The target is a DUF982 domain-containing protein from Mesorhizobium.

Target sequence: MEGDAFRQPVFVGENGYIQKIDCVMDAIEFLEEWPVEKRGLLHAAACEACYSAYDGRKPVEAAHKAFTTWARKIGVIEDVPTAPPWMTGPKISNADLL

Starting nanobody, numbered sequentially along the chain: EVQLVESGGGVVQPGGSLRLSCAASGFTSSYGKMAWYRQAAGIERELIASITFAGKAKYVDSVKGRFTISRDNSENTMYLQMNSLRAEDTGLYYCAREEVLGGSRLYWGQGTLVTVSS

Predicted structure:
């Protein structure tokens, strides 16, 4: 009801753009936009987990895990700092994070 | 058996409006992207608008600003509001739906005819 929100967002990158996946519906949208010819078993598993979490049949944490597992396997996970660059260290731009 | 049924086509004058509907039945869920395609005589069927389960819409340039795609997931129905219609919009309009959990199959309706003429 209130939340399909992830406890930790997943950041994904594509062609120099970084996208924040903050909830189950964000994950569903990213999965549905993924090219059909590049889909496989992990994509299908992530979809099932995310749709099930959306419907309240499985926990949000299961969707987070399945989505993250798929995203790591296909190489779209971006390692993004949690604090602004001026607070913690070297400057990072979206183009560098892919 | 799964079905997609388009409705709302008809004859309209240039500058007019039509609203198309696509009712899905027999599907176990409303998941997956839906889209409208159109086909003019002698031309390959072309994608004109799509919408994700989350409601994110995309359009080809020729219909941007004139057409609006929407969906009602609780009714398993998709709509296309077509404004400022032109003669070149004449064609057969097809509803399409992606079934993600079934191997990303694409399902088609039978089409509804839109004729724009004076």
């Amino acid at each position: 009801m209130e939340g399909d929100a992830f406890r930790q967002p997943v950041f994904v990158g594509e062609n120099g753009y970084i996208q924040k996946i903050d909830c189950v519906m964000d994950a569903i949208e990213f999965l549905e936009e993924w090219p059909v010819e590049k889909r496989g078993l992990l994509h299908a598993a992530a979809c099932e987990a995310c749709y099930s979490a959306y419907d309240g049949r499985k926990p949000v944490e299961a969707a987070h895990k399945a989505f993250t597992t798929w995203a790591r396997k296909i190489g779209v996970i971006e390692d993004v700092p949690t604090a602004p660059p001026w607070m913690t260290g070297p400057k990072i731009s979206n183009a560098d994070l892919l | 058996e799964v079905q997609l049924v388009e409705s709302g086509g008809g004859v309209v004058q240039p500058g007019g409006s039509l609203r198309l509907s696509c009712a899905a039945s027999g599907f176990t869920s409303s998941y997956g992207k839906m889209a409208w395609y159109r086909q003019a005589a002698g031309i390959e069927r072309e994608l004109i608008a799509s919408i994700t389960f989350a409601g994110k819409a995309k359009y080809v340039d020729s219909v941007k600003g004139r057409f609006t795609i929407s969906r009602d997931n609780s009714e398993n129905t998709m709509y296309l509001q077509m404004n400022s219609l032109r003669a070149e919009d004449t064609g057969l309009y097809y509803c399409a739906r992606e079934e993600v959990l079934g191997g990303s199959r694409l399902y088609w309706g039978q089409g509804t005819l839109v004729t724009v003429s004076s």

All structures and effects on binding described here are computed predictions, not laboratory measurements.

## Round 1: Y31S

The edit Y31S shortens Tyr31 in the binder's CDR1, which rests against target Tyr51 and Asp55 and hydrogen bonds to Asp55 and Arg57. The variant ranks far worse, and the starting design remains the running best. No reliable pose emerges for the serine variant. Serine keeps a hydroxyl but probably cannot reach the same partners, and it has no ring for packing.

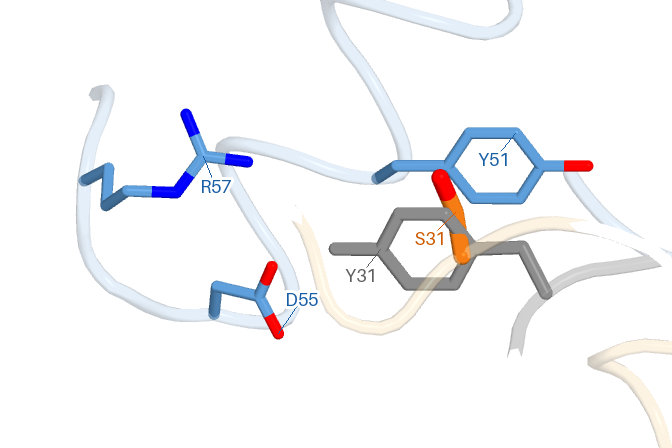
Y31S beside target Tyr51, Asp55 and Arg57, with the old side chain in gray, the new one in orange and target residues in blue. Throughout, dashed lines are the polar contacts of just the one model drawn; some don't hold up in repeat predictions, and the text doesn't count them.

## Round 2: A54G

In CDR2, A54G removes a methyl group from a residue that lies against target Met25 and Glu29. Predicted binding is improved, and the variant becomes the running best. Gly54 only grazes those two residues, while the backbone of binder Gly32 gains a hydrogen bond to target Tyr51. A more flexible CDR2 may let the neighbouring loop settle differently, although the contacts at position 54 do not themselves explain the gain.

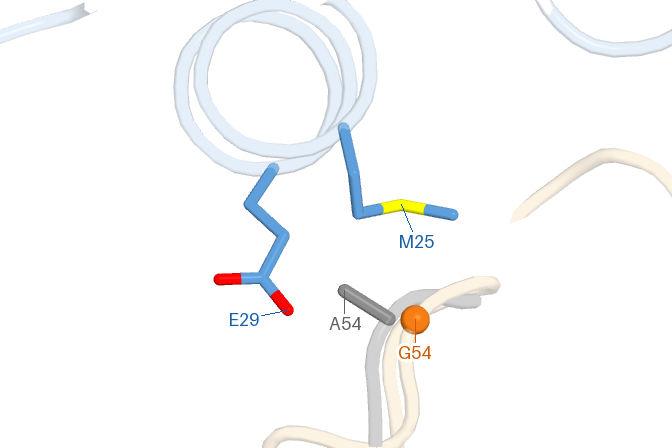
A54G with target Met25 and Glu29.

## Round 3: Y31M

Y31M places a flexible, nonpolar side chain where binder Tyr31 meets target Tyr51, Asp55 and Arg57. This design ranks far below the running best and is set aside. It cannot be placed on the target with confidence. Methionine has neither a ring nor a hydroxyl, which suggests that hydrophobic bulk alone does not satisfy this partly charged patch.

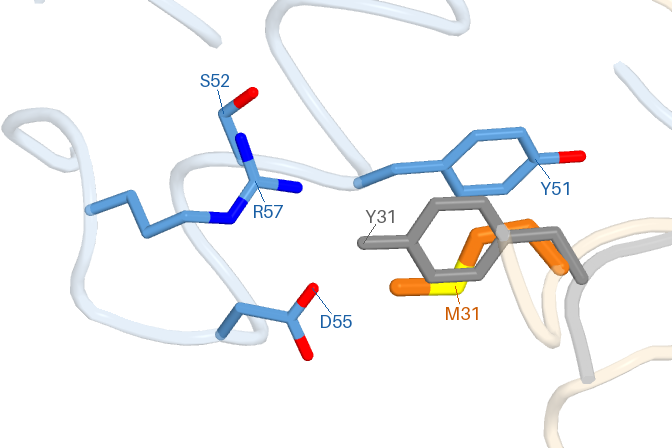
Y31M with target Tyr51, Ser52, Asp55 and Arg57.

## Round 4: G32H

Binder Gly32 hydrogen bonds through its backbone to target Glu32 and Tyr51, and G32H gives it an imidazole side chain. Predicted binding is sharply reduced, so glycine stays. The modelled complex is too uncertain for contacts to be assigned. A backbone this close to the target plausibly leaves little room for a side chain, or the loop may need a conformation that favors glycine.

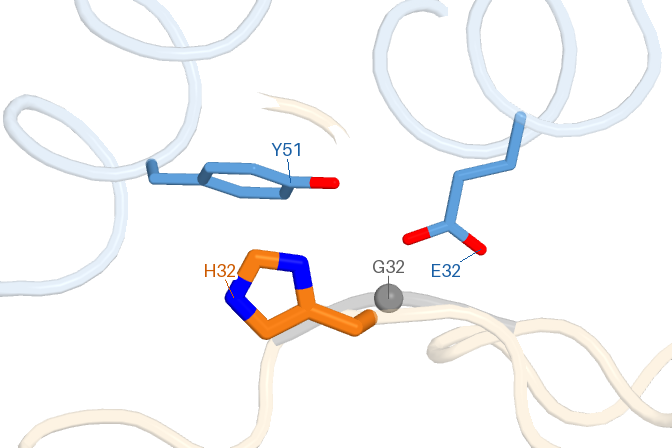
G32H with target Glu32 and Tyr51.

## Round 5: G54L+S104N

G54L+S104N alters two binder loops. In the running best, Gly54 lightly brushes target Met25 and Glu29, and Ser104 in CDR3 sits against target Val36. The pair ranks better, and both edits are carried forward.

Leu54 nestles among target Met25, Ile28, Glu29 and Tyr54, and Asn104 lies against target Arg39. Binder Thr52 gains a hydrogen bond to target Glu29 but loses its packing with Glu33. Also lost are the bond from binder Gly32 to target Glu32 and the contact of binder Phe53 with target Met25. Leucine covering a largely hydrophobic patch is a plausible source of the gain, though its share cannot be separated from that of asparagine. The result also cautions against reading round 2 as a need for a small residue at position 54.

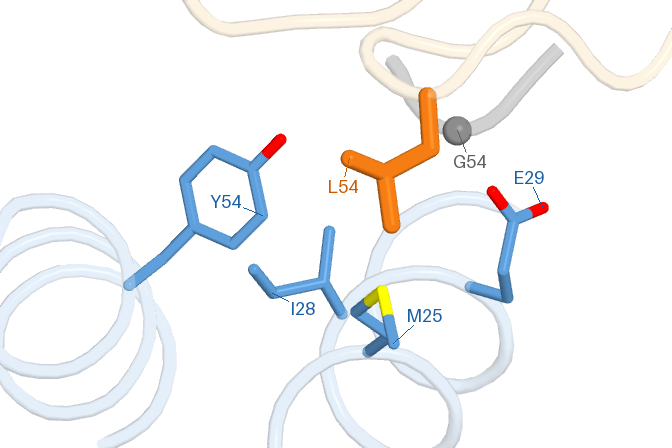
G54L with target Met25, Ile28, Glu29 and Tyr54.

## Round 6: K33L

K33L removes the positive charge of binder Lys33, which forms a salt bridge with target Glu33. The design ranks much worse and is dropped. Leu33 makes only glancing contact with target Glu32. Binder Lys56 now packs and forms a salt bridge with target Glu33, and binder Gly32 regains its bond to target Glu32, but these contacts evidently do not compensate. The acidic face of this helix seems to favor a positive charge supplied from position 33.

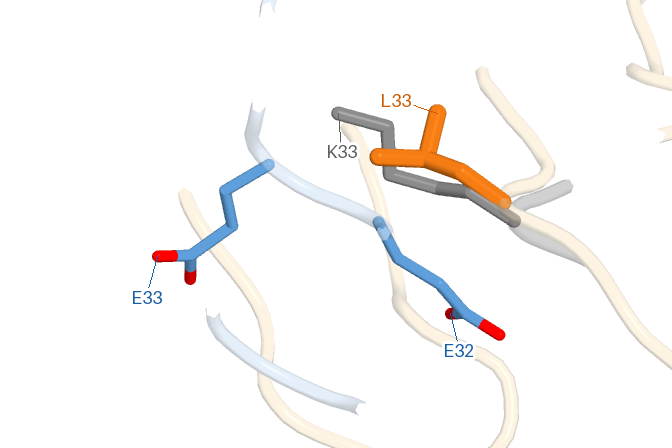
K33L with target Glu32 and Glu33.

## Round 7: L106R

L106R puts arginine in place of Leu106, a CDR3 residue with no persistent contact to the target. Predicted binding is improved, making this the new running best. Arg106 itself only skims target Val36, but the rest of the loop engages more fully. Binder Glu98 now packs against Val36, the backbone of binder Glu99 hydrogen bonds to target Arg39, and binder Asn104 bonds to the backbone of that arginine. The benefit therefore appears indirect, perhaps arising from a better seated CDR3 or from added positive charge near an acidic surface.

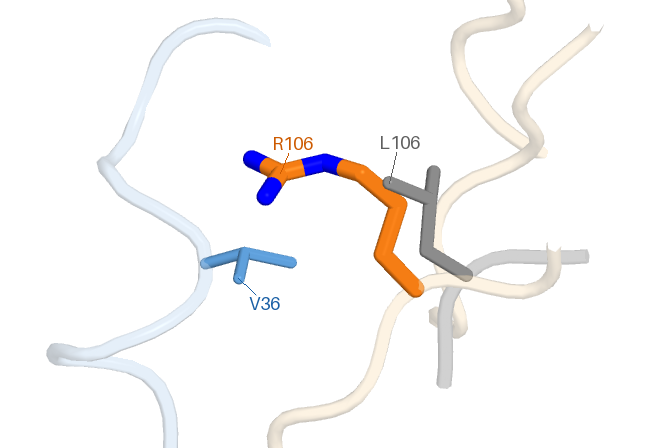
L106R with target Val36.

## Round 8: G32K

G32K introduces a long, positive side chain at binder Gly32, whose backbone bonds to target Tyr51. The variant ranks far worse than the running best and is not kept. It yields no dependable pose. Although lysine could in principle pair with nearby target Glu32, crowding or backbone strain probably outweighs any such attraction.

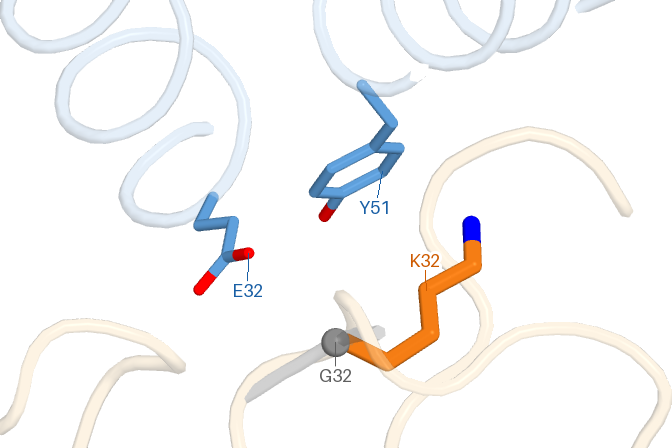
G32K laid onto the earlier design's pose, with target Glu32 and Tyr51.

## Round 9: G32A+V100G

G32A+V100G adds a methyl group at binder Gly32, the backbone partner of target Tyr51, and strips the side chain from binder Val100, which contacts target Cys47 and Tyr51. Predicted binding is greatly reduced, and neither edit is retained. The binder's position on the target becomes uncertain. Even alanine may crowd position 32, while glycine at 100 would give up hydrophobic contact and loosen CDR3. Either edit, or both, could be responsible.

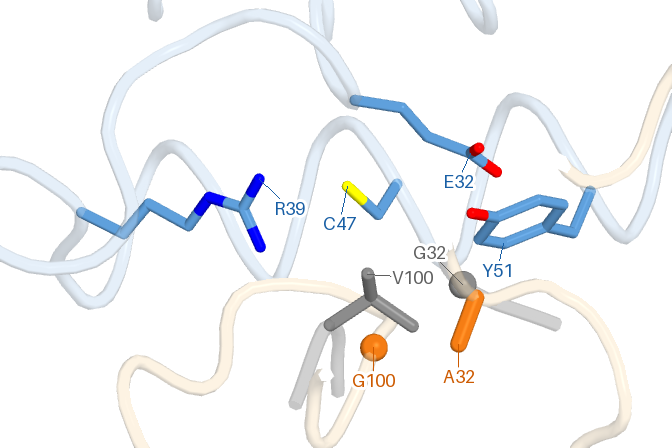
G32A+V100G laid onto the earlier design's pose, with target Glu32, Arg39, Cys47 and Tyr51.

## Round 10: E98D

Binder Glu98 touches target Val36 and forms a salt bridge with Arg39, and E98D shortens it by one methylene group. Predicted binding is essentially unchanged, so the running best keeps glutamate. Asp98 preserves both interactions. Elsewhere, binder Gly32 recovers its backbone bond to target Glu32, while binder Asn104 loses its bond to the Arg39 backbone. Side chain length seems to matter little here as long as a carboxylate reaches the arginine.

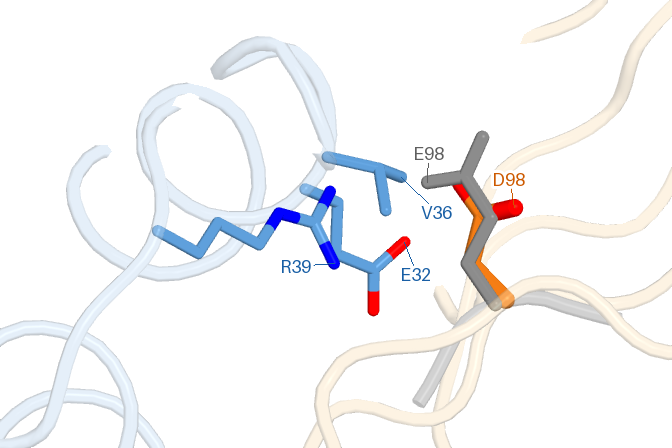
E98D with target Glu32, Val36 and Arg39.

## Round 11: Y31M+K56G

Y31M+K56G replaces binder Tyr31, which packs with target Tyr51 and bonds to Asp55 and Arg57, together with binder Lys56, which has only marginal contact with target Glu29. The combination ranks far worse and is discarded. No trustworthy arrangement of the complex results. Because Y31M alone has a similar effect in round 3, loss of the tyrosine is probably a sufficient explanation, and the effect of K56G remains unknown.

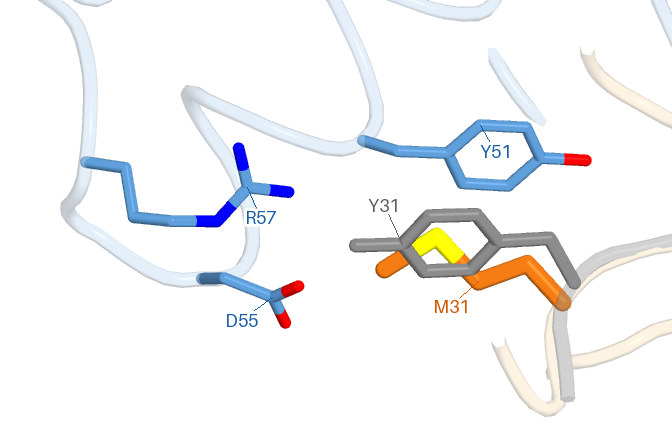
Y31M laid onto the earlier design's pose, with target Tyr51, Asp55 and Arg57.

## Round 12: L101M

In CDR3, L101M exchanges one hydrophobic residue for another where Leu101 lies across target Cys47, Glu48 and Tyr51. The two designs rank about equally, and leucine is retained. Met101 still meets Glu48 and Tyr51 but no longer packs against Cys47. This stretch of helix appears to accept either a branched or an unbranched nonpolar side chain of similar size.

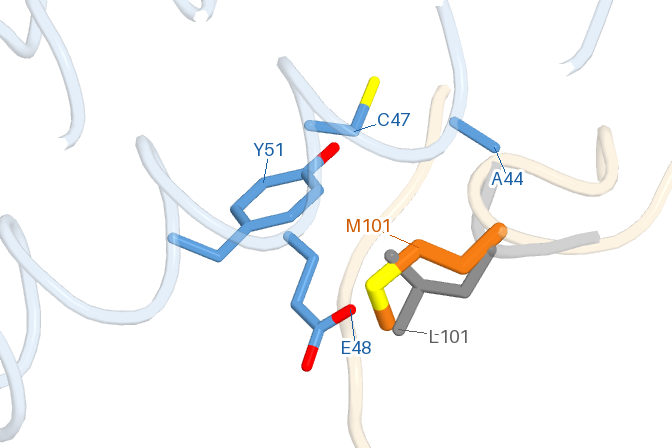
L101M with target Ala44, Cys47, Glu48 and Tyr51.

## Round 13: G32R+T52V

G32R+T52V changes binder Gly32, with its backbone bond to target Tyr51, and binder Thr52, which both touches and hydrogen bonds to target Glu29. Predicted binding is strongly reduced, leaving the running best as it is. The pose is too doubtful to show new contacts. Arginine probably meets the same difficulty as histidine and lysine at position 32. Valine also lacks threonine's hydroxyl, but this round does not isolate the cost of removing it.

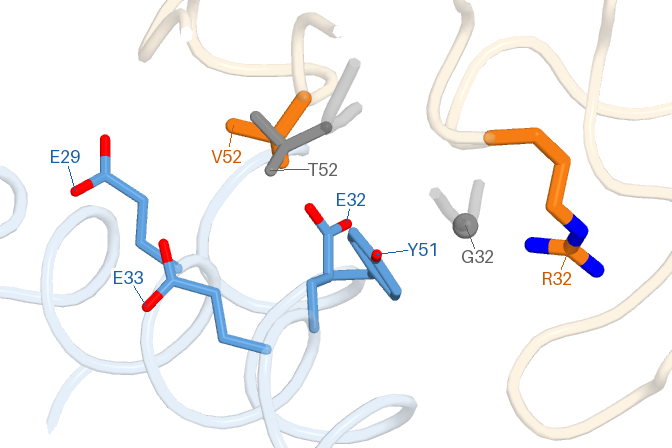
G32R+T52V with target Glu29, Glu32, Glu33 and Tyr51.

## Round 14: Y31F

Y31F removes only the hydroxyl from binder Tyr31, the residue that rests on target Tyr51 and hydrogen bonds to Asp55 and Arg57. The variant ranks much worse, and tyrosine stays.

Phe31 packs against Tyr51 and Asp55, but the hydrogen bonds are gone. Binder Thr52 picks up contact with target Glu32, whereas binder Phe53 loses its contact with target Tyr51, and binder Glu99 and Asn104 lose their bonds to target Arg39. Taken with the serine and methionine variants, this suggests that the site needs a hydroxyl held at the far end of a ring, and that this anchor helps position the other loops.

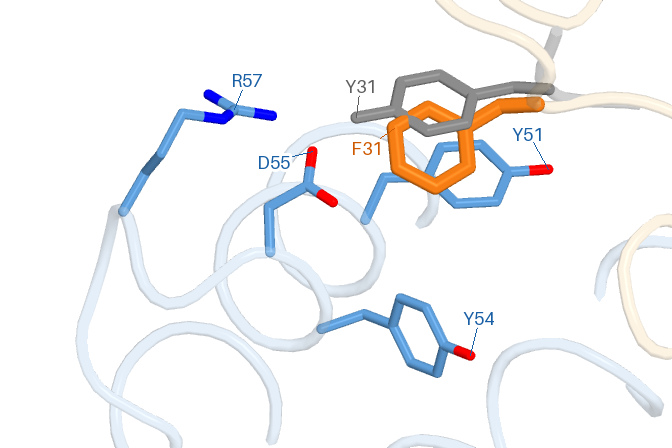
Y31F with target Tyr51, Tyr54, Asp55 and Arg57.

## Round 15: F53W

F53W enlarges the ring of binder Phe53, which contacts target Tyr51 and Tyr54 while its backbone bonds to target Glu32. Predicted binding is about the same, and the edit is not adopted. Trp53 keeps these interactions and also reaches target Ile28. The site apparently has room for a larger aromatic group, though the added contact brings no clear advantage.

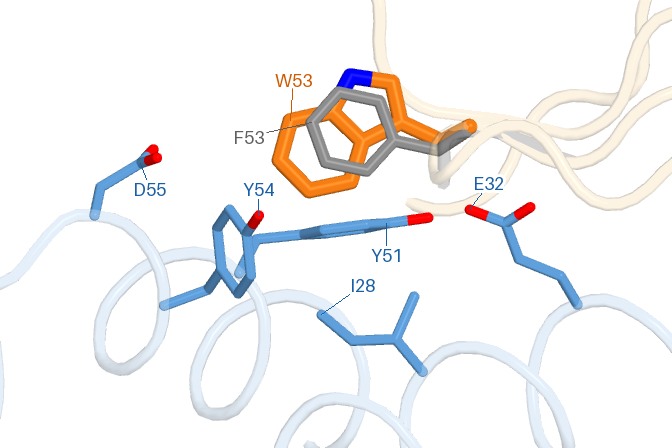
F53W with target Ile28, Glu32, Tyr51, Tyr54 and Asp55.

## Round 16: G32D

G32D places a short, acidic side chain on binder Gly32, whose backbone hydrogen bonds to target Tyr51. The design ranks far worse and is not carried forward. Asp32 makes no lasting contact with the target. Binder Lys33 loses its salt bridge to target Glu33, which pairs with binder Lys56 instead, and binder Thr52 leaves target Glu29 for Glu32. Repulsion from the target's glutamates may contribute, but histidine and lysine also fare poorly here, so the loss of glycine's small size or flexibility is the likelier common cause.

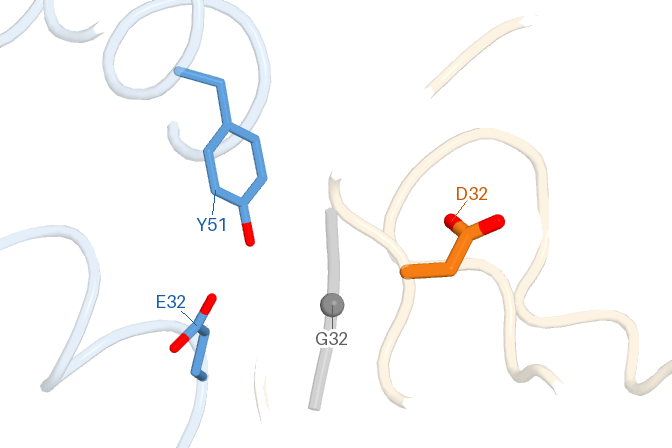
G32D with target Glu32 and Tyr51.

## The final design and what the predictions favor

The best design overall is the one from round 7, which differs from the start by A54L+S104N+L106R. It ranks far better than the starting nanobody, and its interface is predicted with moderate confidence.

Final sequence: EVQLVESGGGVVQPGGSLRLSCAASGFTSSYGKMAWYRQAAGIERELIASITFLGKAKYVDSVKGRFTISRDNSENTMYLQMNSLRAEDTGLYYCAREEVLGGNRRYWGQGTLVTVSS

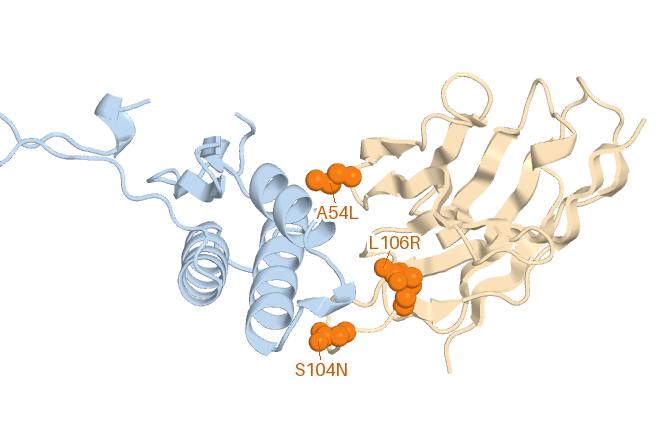
The whole final complex, with the target in pale blue, the binder in pale orange and the side chains that differ from the start as orange spheres.

The predictions are most demanding in the binder's CDR1. They favor tyrosine at 31, with its ring against target Tyr51 and its hydrogen bonds to Asp55 and Arg57, glycine at 32 for a close backbone approach, and lysine at 33 to pair with target Glu33.

In CDR2, they favor an aromatic residue at 53, either phenylalanine or tryptophan, against target Tyr51 and Tyr54. Leucine at 54 covers the patch around target Met25 and Ile28, although its benefit is seen only together with binder Asn104. Binder Thr52 and Lys58 provide polar partners for target Glu29 and Glu33, but neither is tested on its own.

In CDR3, the favored design sets nonpolar residues at 100 and 101 against target Cys47 and Tyr51, with methionine tolerated at 101. It surrounds target Arg39 with an acidic side chain at binder position 98, the backbone of 99 and asparagine at 104, and arginine is preferred over leucine at 106. The changes to avoid, according to these predictions, are removing the ring or hydroxyl of binder Tyr31, adding a side chain at Gly32, and trading the charge of Lys33 for a hydrophobic group.